Antibody mutations at a protruding loop of ferrous iron uptake system protein A

The antibody Fv studied here covers a largely nonpolar loop and the neighbouring strands of ferrous iron uptake system protein A from Flavobacteriales, a surface rimmed by charged side chains. All structures and effects described are computed, and none has been confirmed by experiment.

Target sequence: MTLTVNKMKRGEKYLIKEVNTEMLPIKLLELGCLPGNEIKLVEIAPLGDPFYLIINDIHLAIRKEMGQYIEIEPCKSTTNE

Starting Fv: VH: QVQLQQSGAELVRPGTSVKISCKASGYTFTNYFIGWVKQRPGHGLEWIGDIFGLDGYTNYNEKFKGKATLTADTSSSTAYMQLSSLTSEDSAVYFCATSVDSHIYWGQGTTLTVSS VL: DIQMTQSSSSFSVSLGDRTTITCKASEDVDGDLAWFQQKPGNAPRLLISGASNLQTGVPSRFSGSGSGKDYTLSITSLQTEDVATYYCQQSKSTPTTFGGGTKLEIK

This is the structural model for those sequences.
């Protein structure tokens, strides 16, 4: 089961696990949409697309069309109880 | 206390343009999207597009490219939608909306009537 | 574009009854499905997101279910305040699209 940006929960942090560099615009890669970086979903547009994200400290909007190509995983520095 | 206040009803002639405003209050405008929705009498709802308050990033329904132009003025916390080359098919109620803390807040709607 | 079909345009329902409203997508929307309520003269109101997630402040008599292409909104113990038009909306694919609406009326 692949967890992507499109399935993030609002307000939670994740790590970028893998990106499809062939499908993503180079500008997103340059802004830090790369494996190992933190990503947080801040807000969603009122009809569910696009997403307001923070990748490391960079604020940007990404549509679900692009978000499907950004695989994520939960941050392991946050331990659940 | 999140509120969206839209400009008033418009009665306009075909071939003209109109600009509908959506003034936001009660939240930090630059951290959120404003979305726009069209509702025609007897029809459902159509998504027009969204604008991000921080940088003015826009995301349009392809059907409305060339028809609708979304802008925002951060100093007044106001989003705008301009509709151009108006026809009777543009007669509708138009809503703006924003999502804050997982709640959608809507403007009251702006009725546009395009009549010869 | 993904078409959203609500096969019934209107229902007449008795107070206190259970009713369901259906929504069919032309393509799999993977649970990216919302339900909105709209009363005459008002903007729409979000009831359900993610097919089944009840919005805070919405009465628990509302529930959503479904997967793939087929989704339902259920209302148990219908109240007078539930008289409205109900729309489904998919956010899986751009452009986001709505169903044609289902109007509930009281017998």
């Amino acid at each position: 089961m692949t967890l992507t940006v499109n399935k993030m929960k609002r307000g939670e942090k994740y790590l970028i696990k893998e990106v499809n560099t062939e499908m993503l615009p180079i500008k997103l890669l340059e802004l830090g949409c790369l494996p190992g970086n933190e990503i947080k979903l801040v807000e969603i547009a009122p009809l569910g697309d696009p997403f307001y994200l923070i990748i490391n400290d960079i604020h940007l909007a990404i549509r679900k069309e692009m978000g499907q190509y950004i695989e994520i995983e939960p941050c392991k520095s946050t331990t659940n109880e | 206390q999140v509120q969206l206040q839209q400009s008033g009803a418009e009665l306009v002639r075909p071939g003209t343009s109109v600009k509908i405003s959506c003034k936001a209050s009660g939240y930090t405008f630059t951290n959120y999207f404003i979305g726009w929705v069209k509702q025609r009498p007897g029809h459902g709802l159509e998504w027009i597009g969204d604008i991000f308050g921080l940088d003015g990033y826009t995301n349009y329904n392809e059907k409305f490219k060339g028809k609708a132009t979304l802008t925002a003025d951060t100093s007044s916390s106001t989003a705008y939608m301009q509709l151009s080359s108006l026809t009777s098919e543009d007669s509708a109620v138009y809503f703006c909306a924003t999502s804050v803390d997982s709640h959608i807040y809507w403007g009251q709607g702006t009725t546009l009537t395009v009549s010869s | 574009d993904i078409q959203m079909t609500q096969s019934s345009s209107s229902f007449s329902v008795s107070l206190g009854d259970r009713t369901t409203i259906t929504c069919k997508a032309s393509e799999d929307v993977d649970g990216d499905l919302a339900w909105f309520q709209q009363k005459p003269g008002n903007a729409p109101r979000l009831l359900i997101s993610g097919a089944s997630n009840l919005q805070t402040g919405v009465p628990s008599r509302f529930s959503g279910s479904g997967s793939g292409k087929d989704y339902t909104l259920s209302i148990t113990s219908l109240q007078t305040e539930d008289v409205a038009t109900y729309y489904c909306q998919q956010s899986k694919s751009t452009p986001t699209t709505f169903g044609g609406g289902t109007k509930l009326e009281i017998k």

Binder residues are marked HC (heavy chain) or LC (light chain), and unmarked residues belong to the target. Numbering runs sequentially along each chain. At the start, the target loop from A45 to P50 lies between the two chains, with P46 against CDR-H3 and L47 against CDR-L3 and the framework. Each design is compared with the baseline, the best design up to that point.

The first mutation, LC T96Q in CDR-L3, is predicted to improve binding and sets a new baseline. Threonine only touches L47, whereas glutamine keeps that contact and adds a hydrogen bond to the backbone of D49. Its longer reach may help secure the loop.

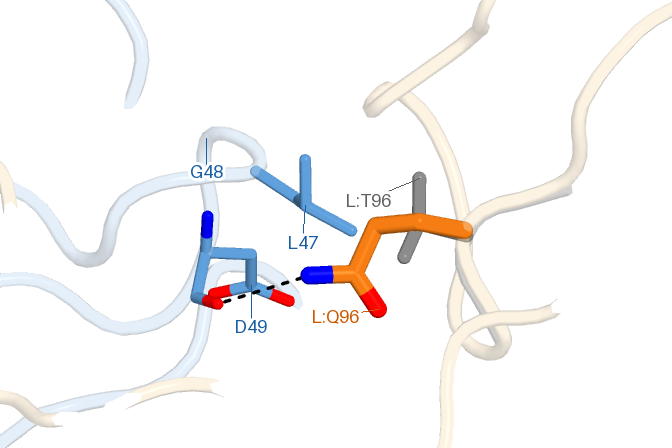
LC T96Q beside L47, G48 and D49, with the old side chain gray, the new one orange and target residues blue. Each close-up shows one of several predicted models, with close polar atoms joined by dashes; the text goes by what most predictions agree on, which may be fewer bonds.

HC F52W in CDR-H2 ranks far lower and is dropped. Phenylalanine rests against Y52 and A61, but with tryptophan the pose shifts, and the indole meets P25, I62, M66 and the A61 backbone. Hydrogen bonds from HC N59 to R63 and HC S102 to R10 disappear, suggesting that in this setting the larger ring costs the original alignment.

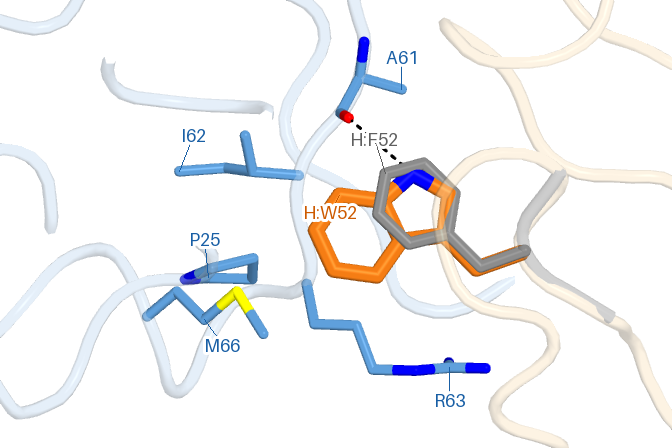
HC F52W near P25, A61, I62, R63 and M66, with the old binder laid onto the new pose.

With HC I104L in CDR-H3, predicted binding is severely impaired, so isoleucine stays. It lies against P46, while the leucine design cannot be placed reliably on the target. As the two residues are isomers, the position of the branch probably matters.

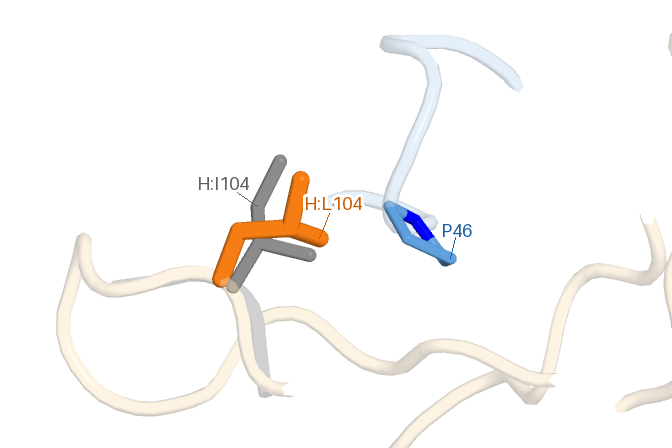
HC I104L beside P46, with the variant laid onto the earlier pose.

LC S91T in CDR-L3 ranks far below the baseline and is set aside. Both residues touch G48 and bond to K64 through their backbone, but only serine also uses its side chain. LC Q89 loses its packing against L47 as well, and new contacts with L47 and P50 do not compensate. The added methyl group may crowd the loop near G48.

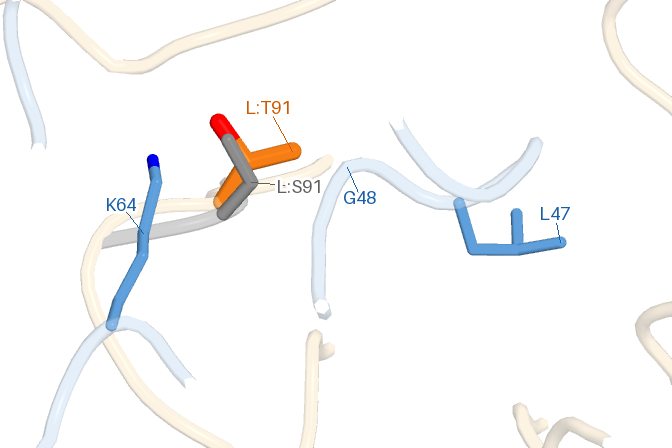
LC S91T with L47, G48 and K64.

HC Y57I in CDR-H2 is predicted to impair binding greatly and is not kept. The tyrosine's contact with A61 gives way to a backbone hydrogen bond to R63 in a shifted pose. HC D50 gains a salt bridge to R63, but HC Y32 leaves E43, and HC F33 leaves A45 and F51. The flat ring may help hold the heavy chain in register.

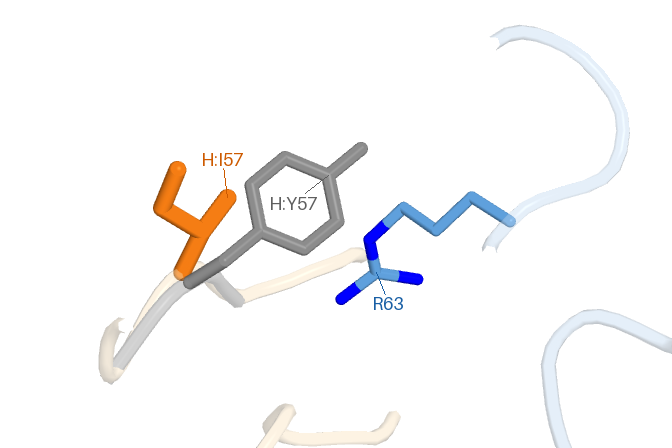
HC Y57I near R63, with the old binder laid onto the new pose.

HC F33M in CDR-H1 ranks lower, leaving the baseline unchanged. Phenylalanine spans I44, A45, P50, F51, Y52 and A61, of which methionine retains only A45 and P50. A broad ring apparently covers this nonpolar patch better than a narrow, flexible chain.

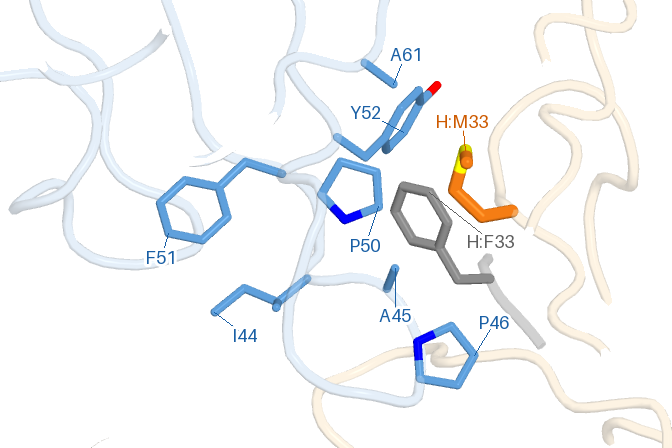
HC F33M among I44, A45, P46, P50, F51, Y52 and A61.

HC S99R in CDR-H3 improves predicted binding and joins LC T96Q in the baseline. Serine bonds to E43 and touches P46, whereas arginine stretches along E43, I44 and P46 and bonds to the P46 backbone. Nearby, HC D101 gains a salt bridge to R10, and the backbones of HC D101 and HC S102 bond to E43. Arginine plausibly combines a long packing surface with donors suited to an exposed backbone.

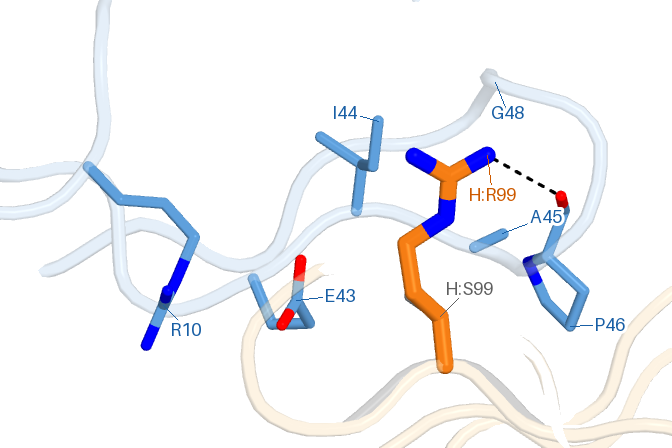
HC S99R with R10, E43, I44, A45, P46 and G48.

Applied to this baseline, HC F52W ranks about level and is not adopted. Tryptophan now keeps the contacts with Y52 and A61 and adds H59 and L60, while HC R99 loses its bond to P46. The arginine may steady the pose enough to tolerate the larger ring.

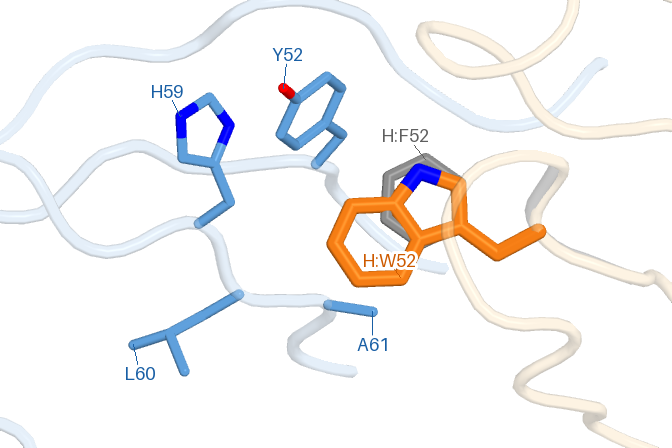
HC F52W against Y52, H59, L60 and A61.

HC G35D in CDR-H1 leaves predicted binding essentially unchanged, and glycine is retained. Glycine only grazes P46, while aspartate presses against it and bonds to the L47 backbone. HC R99 gains contact with A45 but loses its bond to P46, so the gains and losses may cancel.

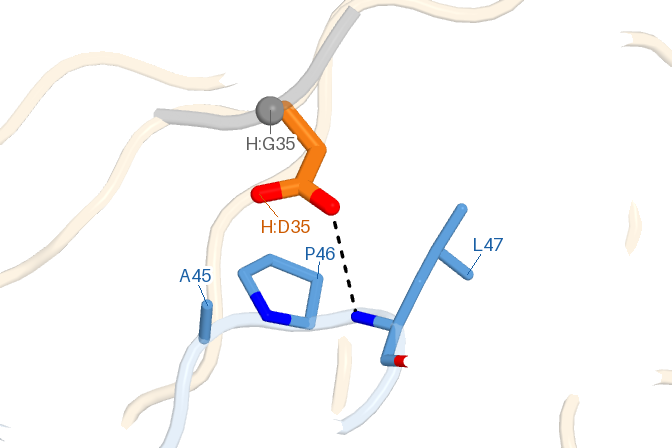
HC G35D beside A45, P46 and L47.

The reversion LC Q96T ranks about the same, and glutamine remains. Threonine still touches L47 but gives up the bond to D49, while heavy-chain contacts rearrange and HC D55 reaches Y52. Glutamine's earlier advantage seems to matter less once HC R99 is present.

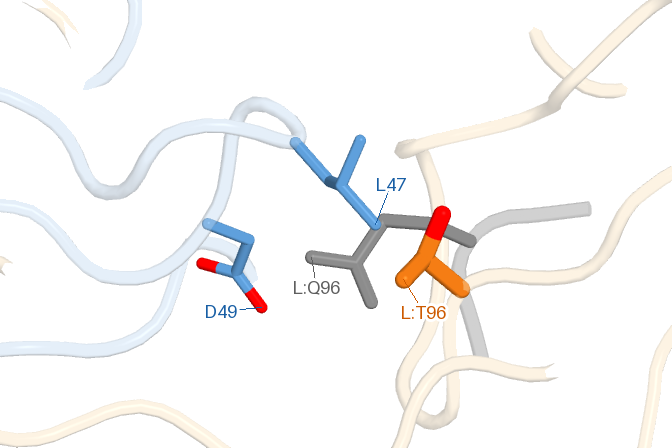
LC Q96T beside L47 and D49.

HC D50L in CDR-H2 ranks far lower and is discarded. Aspartate sits against P50, but the leucine design has no dependable placement. Although proline is nonpolar, this position may need the smaller size or negative charge of aspartate.

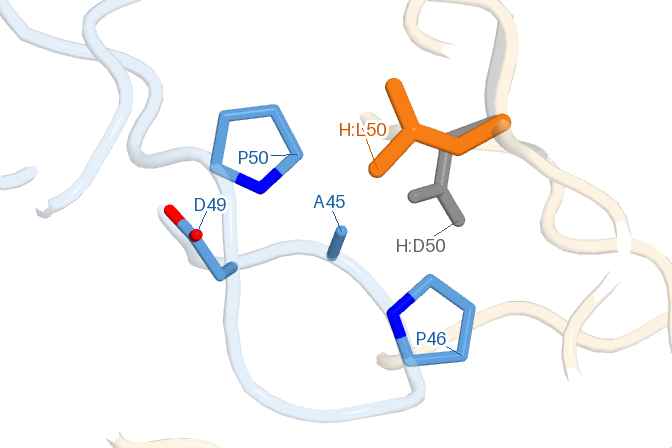
HC D50L near A45, P46, D49 and P50, with the variant laid onto the earlier pose.

HC R99Y is predicted to impair binding sharply, so arginine stays. Arginine follows E43, I44 and P46, whereas with tyrosine the position of the Fv becomes uncertain. A wide, rigid ring probably cannot take the same path.

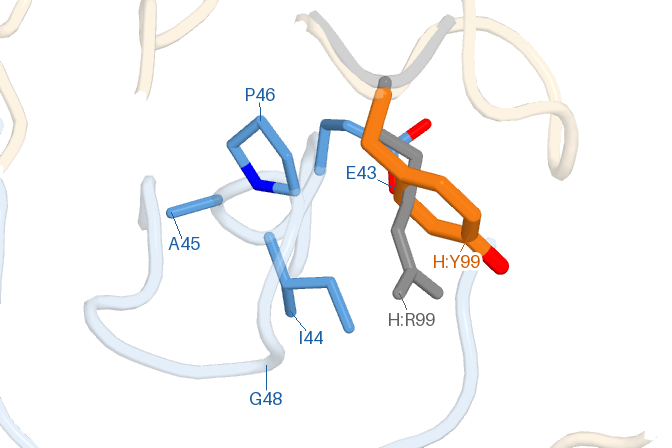
HC R99Y near E43 through P46 and G48, with the variant laid onto the earlier pose.

HC Y32H in CDR-H1 ranks higher and enters the baseline. Tyrosine simply lies against E43, while histidine also forms a hydrogen bond with it. In addition, HC D50 moves from P50 to A45, HC F52 reaches V42, HC D55 bonds to Y52, and HC F33 releases F51 and A61. Similar shifts accompany the neutral LC Q96T, so the bond to E43 is the likelier source of the gain.

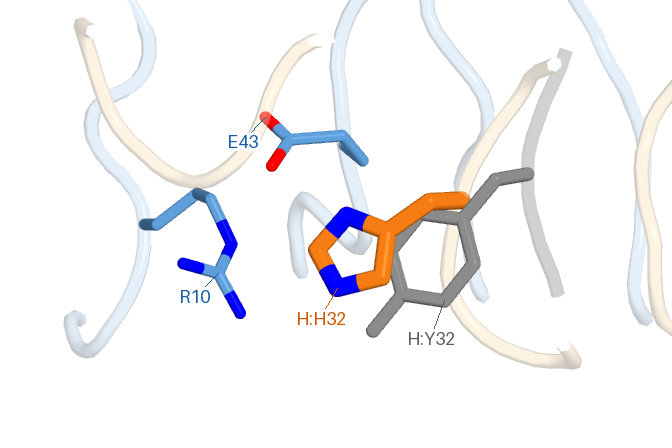
HC Y32H with R10 and E43.

HC R99A ranks far lower and is not carried forward. Arginine here bonds to the backbone at A45 and P46, whereas alanine scarcely reaches E43, I44 or P46, and HC F52 loses V42. Taken with serine and tyrosine, this suggests a need for length, flexibility and hydrogen-bond donors together.

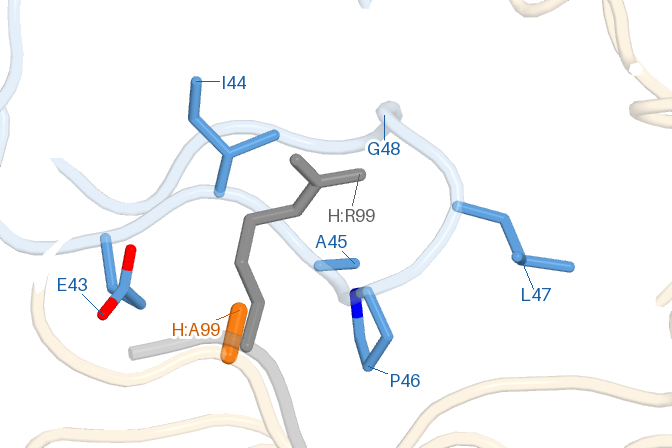
HC R99A beside the stretch from E43 to G48.

HC N59H in CDR-H2 makes little difference to predicted binding, and asparagine is kept. Histidine preserves the contact with P50 but rests against R63 instead of bonding to it, and LC T94 loses touch with R63. That hydrogen bond appears replaceable.

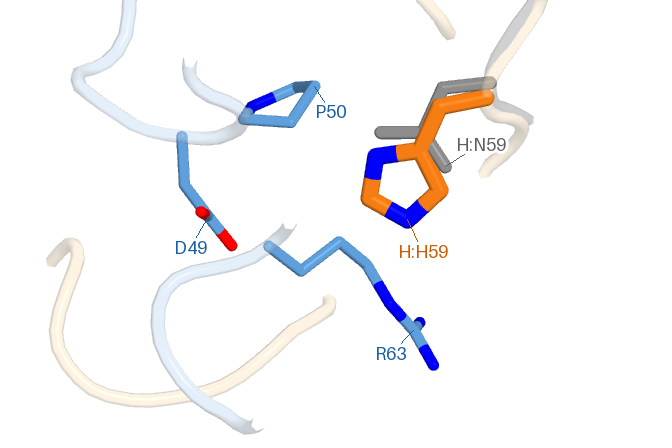
HC N59H near D49, P50 and R63.

LC S91A ranks on a par with the baseline, which keeps serine. Alanine loses the side-chain bond to K64 but retains the backbone bond and the contact with G48. The hydroxyl therefore seems dispensable, pointing to bulk as the difficulty with threonine.

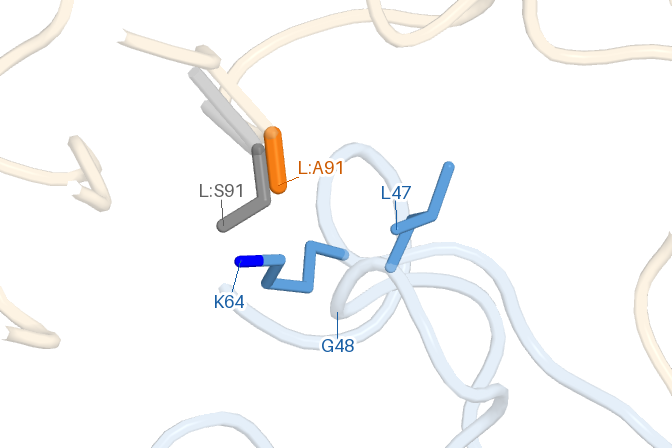
LC S91A with L47, G48 and K64.

HC D50K greatly impairs predicted binding and is dropped. Aspartate now touches A45, while the lysine design settles into no reliable arrangement. Leucine and lysine both add bulk and remove the negative charge, and the contacts do not show which matters.

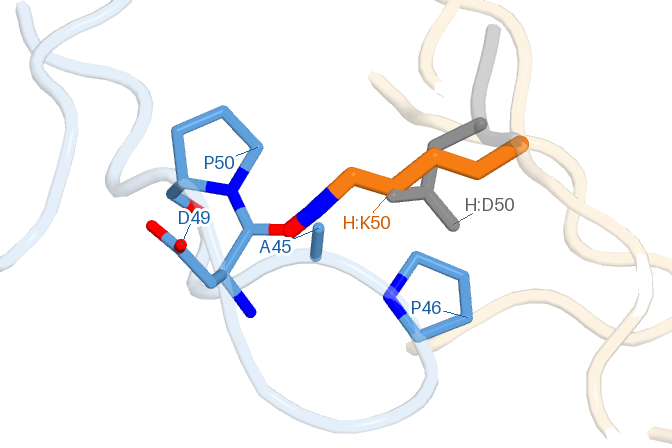
HC D50K near A45, P46, D49 and P50, with the variant laid onto the earlier pose.

The best design overall combines LC T96Q with HC S99R/Y32H. It ranks far higher than the starting Fv, and its interface is predicted with confidence.

Final Fv: VH: QVQLQQSGAELVRPGTSVKISCKASGYTFTNHFIGWVKQRPGHGLEWIGDIFGLDGYTNYNEKFKGKATLTADTSSSTAYMQLSSLTSEDSAVYFCATRVDSHIYWGQGTTLTVSS VL: DIQMTQSSSSFSVSLGDRTTITCKASEDVDGDLAWFQQKPGNAPRLLISGASNLQTGVPSRFSGSGSGKDYTLSITSLQTEDVATYYCQQSKSTPQTFGGGTKLEIK

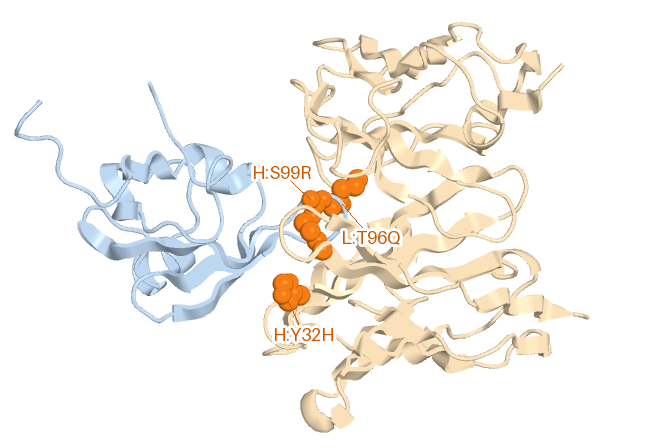
The final complex, with the target pale blue, the binder pale orange and side chains that differ from the start as orange spheres.

For this target, the predictions favor a close fit around the loop from A45 to P50, with isoleucine at HC 104 against P46 and aspartate at HC 50. They favor arginine at HC 99 along the loop backbone and histidine at HC 32 bonding to E43. Aromatic rings suit HC 33 and HC 57, and LC 91 is best kept as small as serine or alanine. Glutamine at LC 96 adds a backbone bond whose benefit depends on context.

Added contacts at HC 35 and HC 52 bring no predicted gain, and tryptophan at HC 52 can displace the pose. The changes to avoid are leucine at HC 104, threonine at LC 91, leucine or lysine at HC 50, alanine or tyrosine at HC 99, and loss of the ring at HC 33 or HC 57.